The target is an ABM domain-containing protein from Actinomycetes.

Target sequence: MLIFVNLFRVHGNPDDFERTFADTSAFMTKKDGYRRHRLVRVNGDEPRYLNIAEWADEGALRAAVADPLFEPHARALREHASSESLLCEVVQEYQA

Starting nanobody, numbered sequentially along its chain: QVQLQESGGGLVQAGGSLRLSCAASGITLSDNEMAWYRQTPGKQRERIAIITYSGKTYYVDSVKGRFTISRDDAKNTMYLQMNSLIPEDTAVYYCNLTYLDGIFDRTFWGRGTQVTVSS

Predicted starting complex, target first:
């Protein structure tokens, strides 16, 4: 299982970013190996967001982003925000 | 090999103007995000202006209305027009380019140019 994290620092209108992110979500939720994700806004004055996504594995994520139809989504997001991307492994997991 | 080279820095009196240039080689500016950063000693670099690949511009409040970022795609060069300079603008100014590589951004930096604003 892969955890994929993006930090977005919005430099434009946050509503436009959220709308653009929703378009990207519609694309990604249809890809093989997609499991779930959340877009969260970081508390505070700066418009910062985290995407926290779960994929079956790194290969599934890399195949999804290799789809040529992903590139317009990536460019559209960058119009509104700068980002950092992290590929993470689960080291501890707890459930209530 | 990507290289970014800043020029146009120097000493200027408060209220004056400077125009910084950033010439790029090894990469085309028109398909990439470009930004200006500045840094004073002992502080983190601050991004003060950004121009997106589509040409939209954004500024931090401290420079908005005084600084203008632009680019000339034919010359493969980005500019920062700095007007109404104040001593607080004294810093090393860095050119930055972000290239989108799938889900990862690759960033390139210039060497920096000193701007000193005397009171």
């Amino acid at each position: 299982m892969l955890i994929f994290v993006n930090l977005f620092r919005v430099h434009g209108n946050p509503d436009d970013f959220e709308r653009t992110f929703a378009d990207t979500s519609a694309f990604m939720t249809k890809k093989d190996g997609y499991r779930r994700h959340r877009l969260v806004r970081v508390n505070g004055d700066e418009p910062r967001y985290l995407n926290i996504a779960e994929w079956a594995d790194e290969g599934a994520l890399r195949a999804a982003v290799a789809d040529p139809l992903f590139e317009p989504h990536a460019r559209a997001l960058r119009e509104h925000a700068s980002s950092e991307s992290l590929l993470c492994e689960v080291v501890q997991e707890y459930q209530a | 090999q990507v290289q970014l080279q800043e020029s146009g820095g120097g000493l200027v009196q408060a209220g004056g103007s400077l125009r910084l240039s950033c010439a790029a080689s090894g990469i085309t500016l028109s398909d990439n995000e470009m930004a200006w950063y500045r840094q004073t000693p002992g502080k983190q670099r601050e991004r003060i202006a950004i121009i997106t690949y589509s040409g939209k511009t954004y500024y931090v409040d401290s420079v908005k209305g005084r600084f203008t970022i632009s680019r000339d795609d034919a010359k493969n060069t980005m500019y920062l027009q700095m007007n109404s300079l104040i001593p607080e603008d004294t810093a090393v100014y860095y050119c930055n380019l972000t290239y989108l590589d799938g889900i990862f951004d690759r960033t390139f930096w210039g060497r920096g140019t000193q701007v000193t604003v005397s009171s």

Every structure and binding outcome here is predicted by computer, and none is measured.

## Variant 1: S54T and L100Q

What happens when the binder takes S54T in its CDR2 loop and L100Q in CDR3?

Result: The variant ranks lower than the start, which remains the working design. In the starting binder, Ser54 hydrogen-bonds to target Glu79, while Leu100 rests against Ala74 and Arg78 on a target helix. The mutant cannot be placed on the target with confidence, so neither mutation can be singled out.

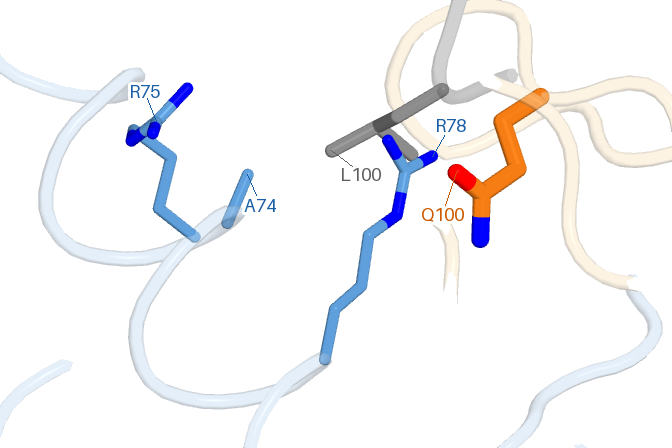
L100Q is shown with the old side chain in gray, the new one in orange, and target Ala74, Arg75 and Arg78 in blue. Here and below, any dashes link polar atoms that lie close in one sampled model; the text goes by what most predictions agree on, which may be fewer bonds.

## Variant 2: L100Y

How does an aromatic ring at the same CDR3 position, L100Y, fare?

Result: It is expected to enhance affinity, and it joins the working design. Like the leucine, Tyr100 lies against target Ala74 and Arg78, and its broad ring may offer the arginine a better surface. Nearby, binder Asp105 gains contact with target Ser83, and binder Ile103 trades target Leu61 and Phe70 for Arg62.

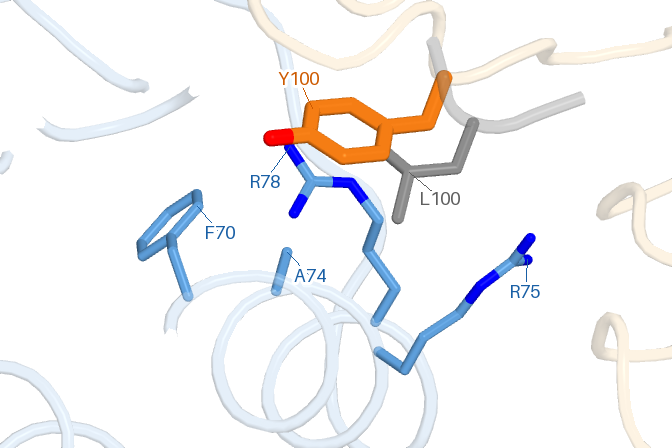
L100Y is shown with target Phe70, Ala74, Arg75 and Arg78.

## Variant 3: G102E

What comes of giving a CDR3 glycine an acidic side chain, G102E?

Result: This variant ranks higher and becomes the working design. Gly102 only grazes target Val65, whereas Glu102 settles against it and makes a backbone hydrogen bond to target Arg78. No salt bridge appears, so the benefit may come from added packing or a less flexible loop. Elsewhere, binder Tyr37 gains a hydrogen bond to target Arg9, and binder Tyr53 reaches Arg78.

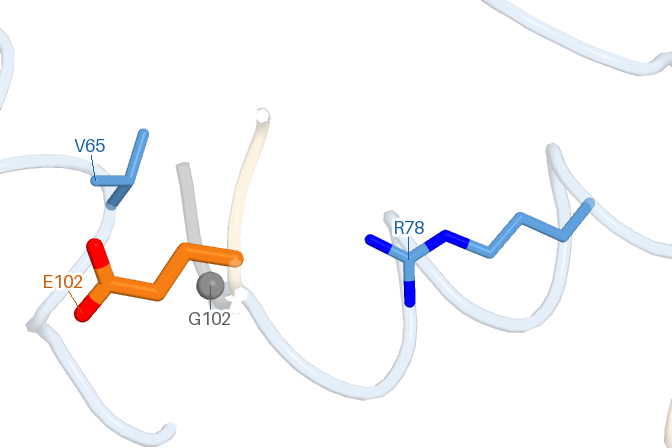
G102E appears beside target Val65 and Arg78.

## Variant 4: I103A

What if the next CDR3 residue is shortened, with I103A?

Result: The mutation is expected to reduce affinity and is set aside. In the working design, Ile103 meets a hydrophobic patch formed by target Phe4, Leu61, Val65 and Phe70. Alanine keeps the backbone hydrogen bond to target Ser85 and most of that packing, but misses Leu61. Binder Phe104 picks up contacts in the patch, apparently without making up the difference here.

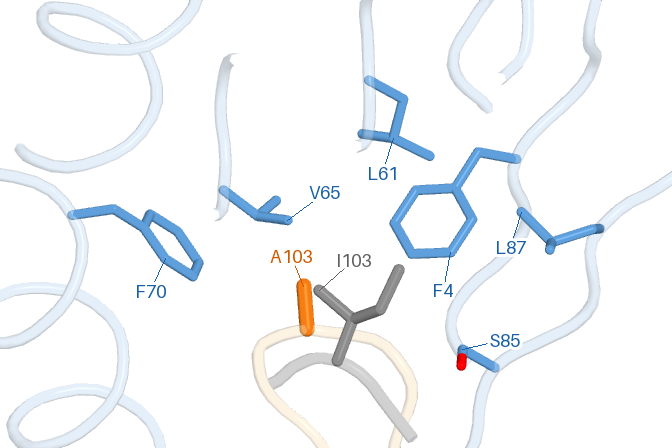
I103A is drawn among target Phe4, Leu61, Val65, Phe70 and Ser85.

## Variant 5: I50R and Y100R

How does the design respond to arginines in CDR2 and CDR3, I50R and Y100R?

Result: It ranks far lower. Before the change, binder Ile50 leans on target His11, and binder Tyr100 lies against target Arg78 while hydrogen-bonding to the backbone of Ser83. No reliable complex emerges afterward. Repulsion between the new Arg100 and target Arg78 is plausible, though either mutation could be responsible.

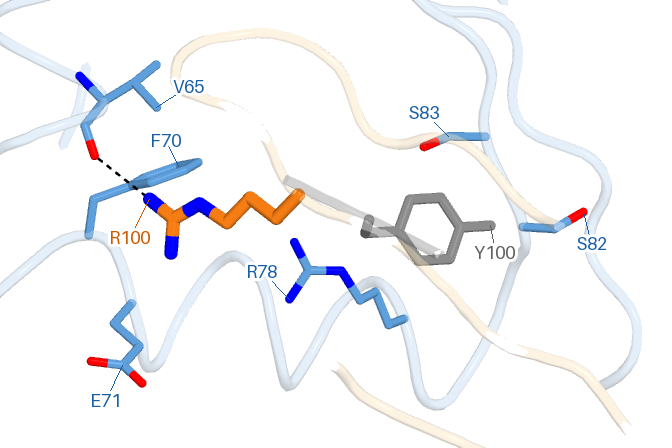
Y100R is shown with target residues including Arg78, Ser82 and Ser83.

## Variant 6: Y53Q and Y100E

What follows when Y53Q in CDR2 and Y100E in CDR3 exchange tyrosines for flexible polar side chains?

Result: Predicted affinity falls sharply. Binder Tyr53 normally spreads across target Arg75, Arg78 and Glu79, hydrogen-bonding to Glu79 and the Arg75 backbone. The variant has no dependable binding position, perhaps because it removes both rings that lie against Arg78. An opposite charge at binder position 100 is not enough to carry this pair.

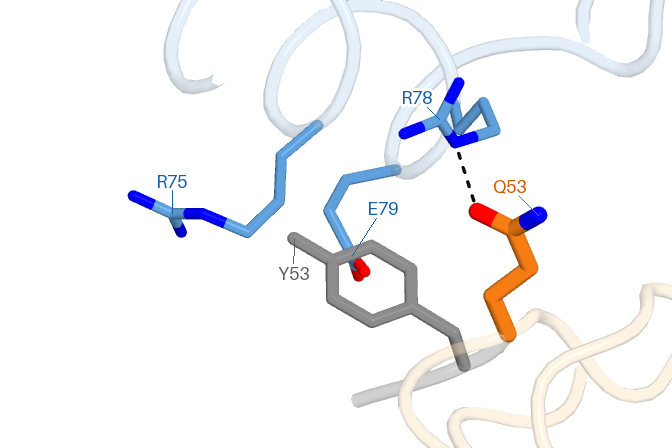
Y53Q appears with target Arg75, Arg78 and Glu79.

## Variant 7: Y53I and Y58D

Where does the CDR2 pair Y53I and Y58D land?

Result: It ranks far lower than the working design. Besides the Tyr53 ring, the binder gives up Tyr58, which covers target His11 and Gly12 and hydrogen-bonds to the backbone of Glu79. The new complex is too uncertain to read, but these smaller side chains may be unable to span the same surfaces.

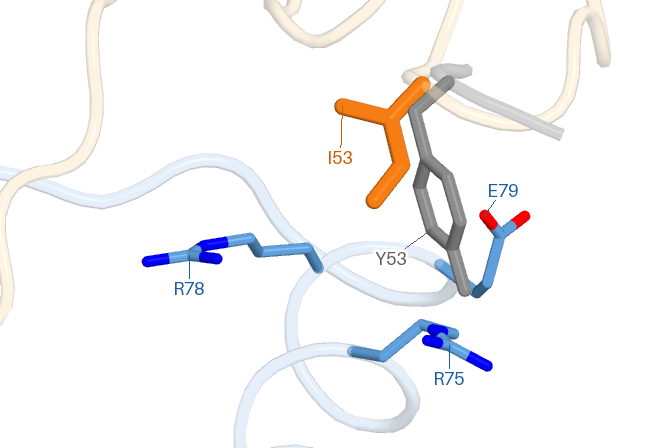
Y53I is drawn beside target Arg75, Arg78 and Glu79.

## Variant 8: S54N and K56Y

What do S54N and K56Y, close together in CDR2, do to the ranking?

Result: The variant ranks much lower. Ser54 hydrogen-bonds to target Glu79, but Asn54 hardly reaches it. Lys56 only brushes that glutamate, and Tyr56 finds no lasting partner. Binder Thr52 also loses its bond to Glu79, suggesting a disturbed polar network that the new bonds from binder Asp105 to target Ser83 and Ser85 do not offset.

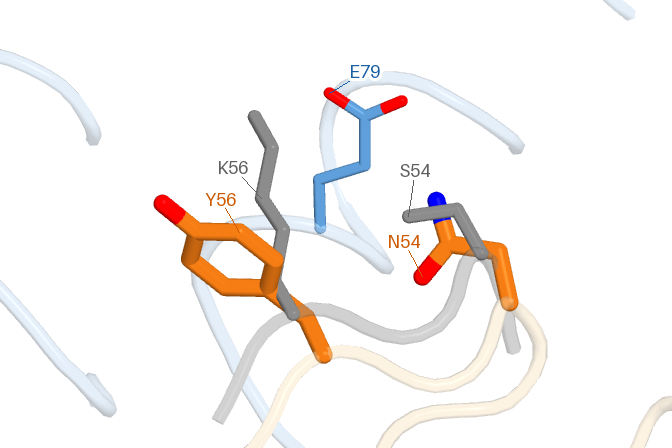
S54N and K56Y are shown with target Glu79.

## Variant 9: E33S and Y58F

How about E33S in CDR1, combined with Y58F in CDR2?

Result: Together they are expected to reduce affinity greatly. Binder Glu33 touches and hydrogen-bonds to target Ser82, whereas the shorter serine makes no consistent contact. Phe58 still covers target His11 and Gly12, but without a hydroxyl it loses the bond to the Glu79 backbone. Each mutation removes a polar link, and their costs cannot be separated.

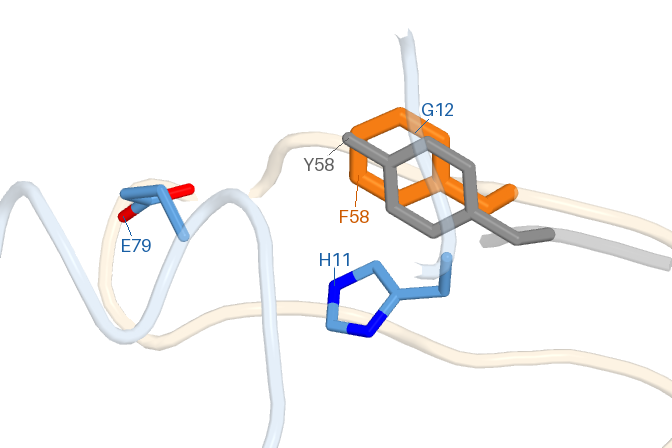
Y58F appears alongside target His11, Gly12 and Glu79.

## Variant 10: T52Y and Y58E

What if CDR2 gains a tyrosine at one site and gives one up at another, through T52Y and Y58E?

Result: This combination ranks far lower. Binder Thr52 touches target His11 and hydrogen-bonds to Glu79, and Tyr58 engages both as well. The mutant yields no trustworthy arrangement. A ring at position 52 might crowd the site, while Glu58 could bring negative charge too near the target's glutamate.

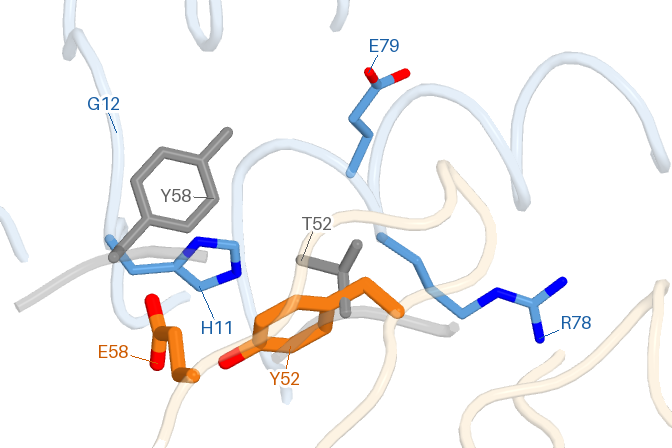
T52Y and Y58E are drawn with target His11, Gly12, Arg78 and Glu79.

## Variant 11: Y100A and D105Q

What is the effect of pairing Y100A with D105Q in CDR3?

Result: A large reduction in affinity is expected. Alanine removes the ring lying against target Arg78. Glutamine replaces binder Asp105, which touches target Glu84 and hydrogen-bonds to the Ser85 backbone. The loop may therefore lose its hold on both helix and strand, although the predicted complex is too doubtful to confirm this.

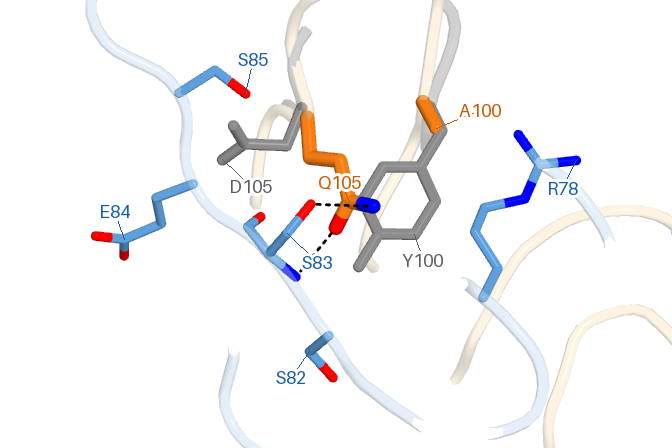
D105Q and Y100A appear with target Arg78 and Ser82 through Ser85.

## Variant 12: Y100F and E102N

How do Y100F and E102N, both in CDR3, compare with the working design?

Result: They rank far lower. Phe100 stays against target Arg78 but cannot make tyrosine's hydrogen bond to the Ser83 backbone. Asn102 scarcely meets target Val65 and lacks the backbone bond that Glu102 makes to Arg78. Binder Asp105 also shifts from target Glu84 and Ser85 to Ser83, so modest chemical changes seem to spread along the loop.

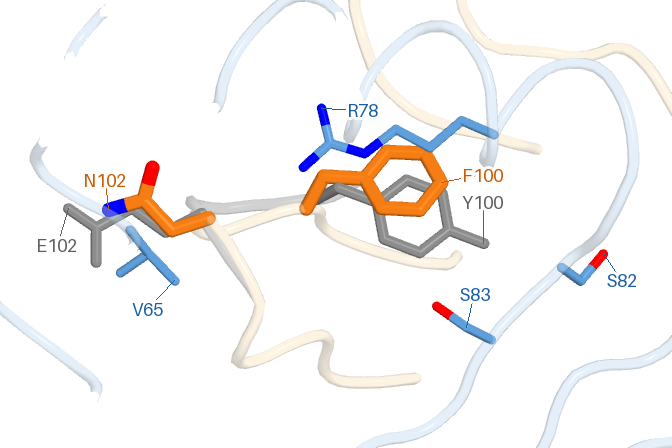
Y100F and E102N are shown near target Val65, Arg78, Ser82 and Ser83.

## Variant 13: Y53D and S54N

What happens with the adjacent CDR2 mutations Y53D and S54N?

Result: Expected affinity drops steeply. Aspartate might seem a natural partner for target Arg75 and Arg78, but it replaces a ring that lies across both. The binder also loses the serine that bonds to target Glu79. With no convincing placement for the variant, the share of each mutation is unknown.

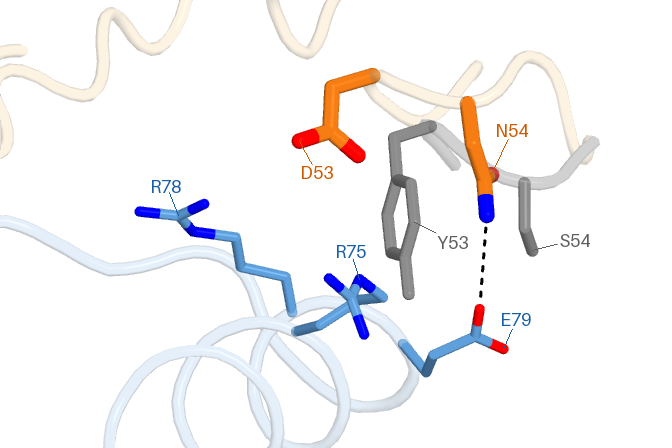
Y53D and S54N are drawn beside target Arg75, Arg78 and Glu79.

## Variant 14: S54T

What does the CDR2 mutation S54T do on its own?

Result: It ranks far lower, despite adding only a methyl group. Thr54 keeps the hydrogen bond to target Glu79 and even adds packing against it. However, binder Thr52 and Tyr53 both lose their bonds to that glutamate. The extra bulk probably disturbs a closely fitted group, which agrees with the lower ranking of the earlier variants carrying threonine or asparagine here.

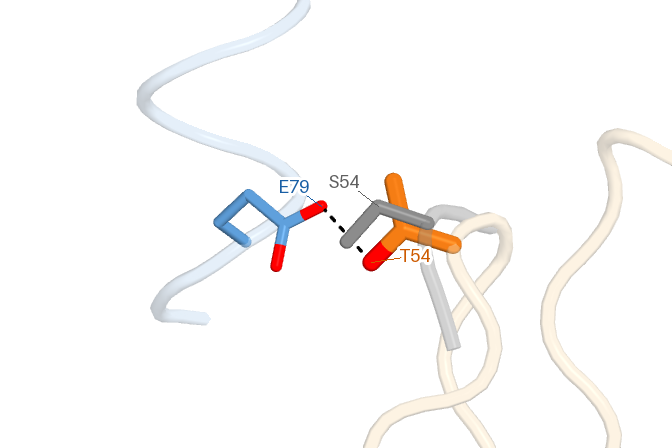
S54T is shown next to target Glu79.

## Variant 15: I50L and I103A

How does I103A in CDR3 behave when accompanied by I50L in CDR2?

Result: The pair ranks higher, and both mutations join L100Y and G102E in the working design. Leu50 touches target His11 just as isoleucine does. Ala103 again gives up target Leu61 while keeping its backbone bond to Ser85. Binder Phe104 gains target Phe4 and Val65, and binder Glu102 reaches target Ala66.

Since I103A alone ranks lower on the same background, I50L appears to make the difference, although its contacts do not explain why. Whether it would help without I103A is untested.

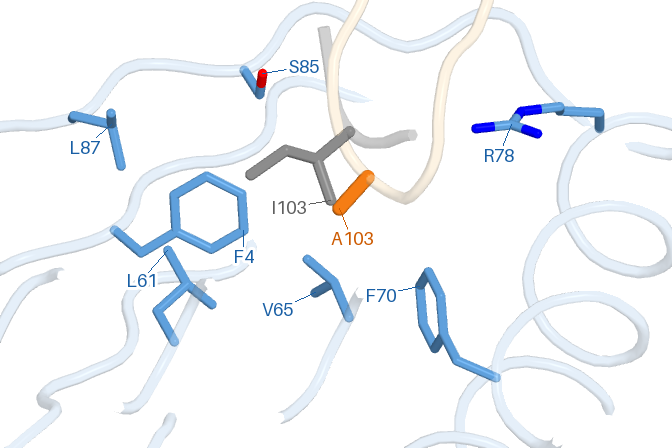
I103A appears with target residues including Phe4, Leu61, Val65, Phe70 and Ser85.

## Variant 16: Y100S

What if CDR3 keeps a hydroxyl but sheds the ring, with Y100S?

Result: This mutation is expected to reduce affinity substantially. Tyr100 contacts target Arg78 and Ser83 and hydrogen-bonds to the Ser83 backbone, while serine retains only the Arg78 contact. Tyrosine's value probably lies in both its surface and its reach, since the ring holds the hydroxyl out toward the target strand.

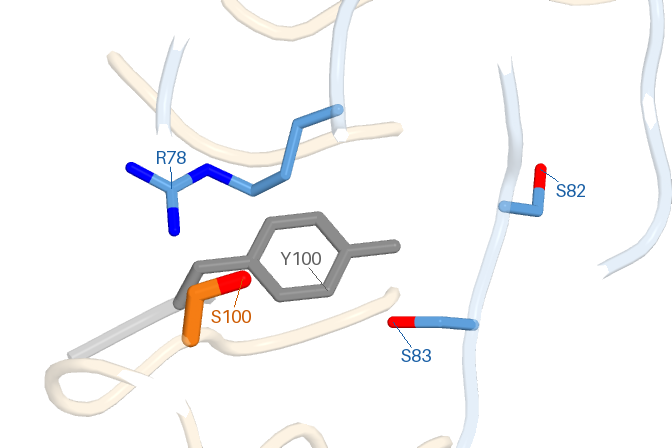
Y100S is drawn with target Arg78, Ser82 and Ser83.

## Variant 17: F104A

What comes of trimming another CDR3 side chain, with F104A?

Result: The variant ranks far lower. Phe104 nestles among target Phe4, Arg62, Val65 and Leu87, whereas alanine merely skims Ser85. Its neighbors suffer too: binder Ala103 loses Phe4 and Val65, and binder Glu102 loses its backbone bond to target Arg78. The ring seems to anchor this stretch of the loop.

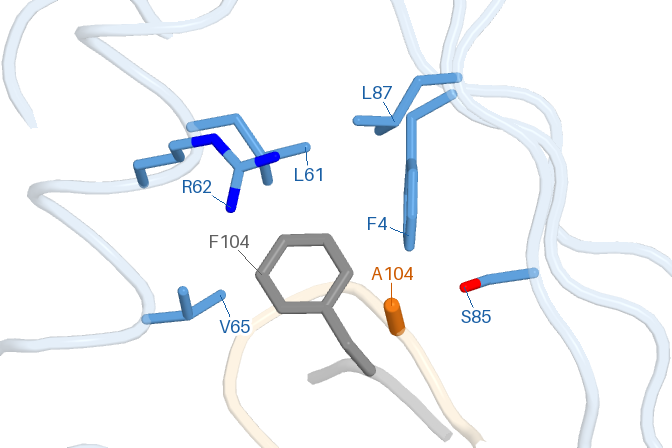
F104A is shown among target Phe4, Leu61, Arg62, Val65, Ser85 and Leu87.

## Variant 18: Y53F and F104W

How do the aromatic exchanges Y53F in CDR2 and F104W in CDR3 turn out?

Result: They are expected to enhance affinity, and both enter the working design. Phe53 gives up tyrosine's hydrogen bonds but still lies across target Arg75, Arg78 and Glu79. Trp104 keeps the phenylalanine's partners and adds target Ser85, while binder Ala103 loses touch with target Phe4. The larger ring may fill the hydrophobic patch more fully, but the gain can be assigned only to the pair.

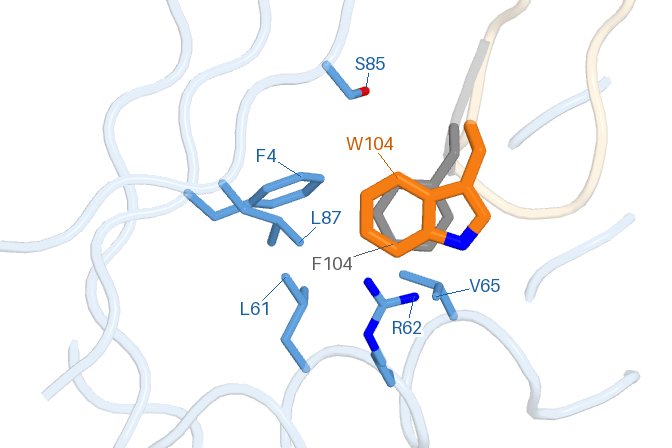
F104W appears amid target Phe4, Leu61, Arg62, Val65, Ser85 and Leu87.

## Variant 19: S54H and A103I

What happens when S54H in CDR2 comes with A103I, which restores the original CDR3 residue?

Result: The combination ranks far lower and is not kept. Binder Ser54 bonds to target Glu79, and binder Ala103 sits against target Val65 and Phe70. The prediction settles on no clear complex for their replacements. Histidine may crowd Glu79, or isoleucine may now compete for space with binder Trp104.

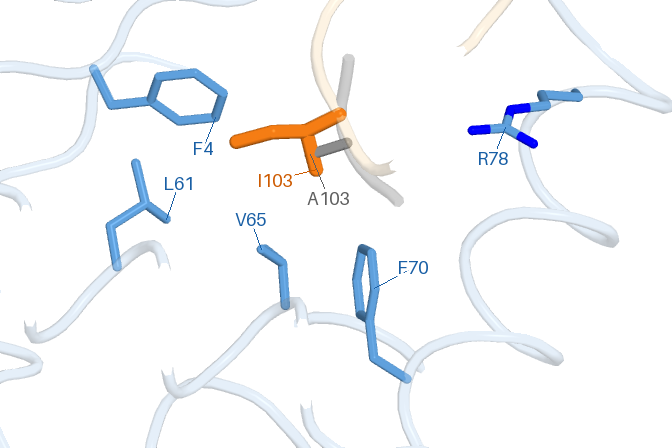
A103I is drawn with target Phe4, Leu61, Val65, Phe70 and Arg78.

## The final design

Variant 18 is the best overall and ranks far higher than the start. It carries I50L, Y53F, L100Y, G102E, I103A and F104W, and its interface is predicted with confidence.

Final sequence: QVQLQESGGGLVQAGGSLRLSCAASGITLSDNEMAWYRQTPGKQRERIALITFSGKTYYVDSVKGRFTISRDDAKNTMYLQMNSLIPEDTAVYYCNLTYYDEAWDRTFWGRGTQVTVSS

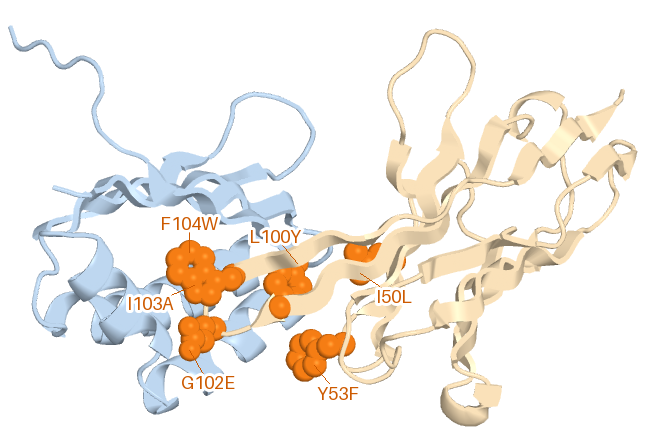
The whole final complex shows the target in pale blue and the binder in pale orange, with side chains that differ from the start as orange spheres.

## What this target wants from a binder

In CDR3, the predictions favor a large aromatic residue at binder position 104, set against target Phe4, Arg62, Val65 and Leu87. They favor tyrosine at 100, long enough to lie on target Arg78 and bond to the Ser83 backbone, and glutamate over glycine at 102, beside target Val65. Binder residues 103 and 105 tie the loop to target Ser85 through hydrogen bonds. Alanine at 103 is favored only in the company of Leu50.

In CDR2, the preferred design has a ring at 53 across target Arg75, Arg78 and Glu79, with no apparent need for a hydroxyl, and a small serine at 54 bonding to Glu79. Binder Leu50, Thr52 and Tyr58 gather around target His11, while Glu33 in CDR1 and framework Arg47 bond to target Ser82.

The predictions argue most directly against enlarging binder Ser54 or stripping the ring from position 100 or 104. Variants with charged residues at 50, 53, 58 or 100 also rank far lower, even where the charge looks complementary, though that evidence comes entirely from paired mutations.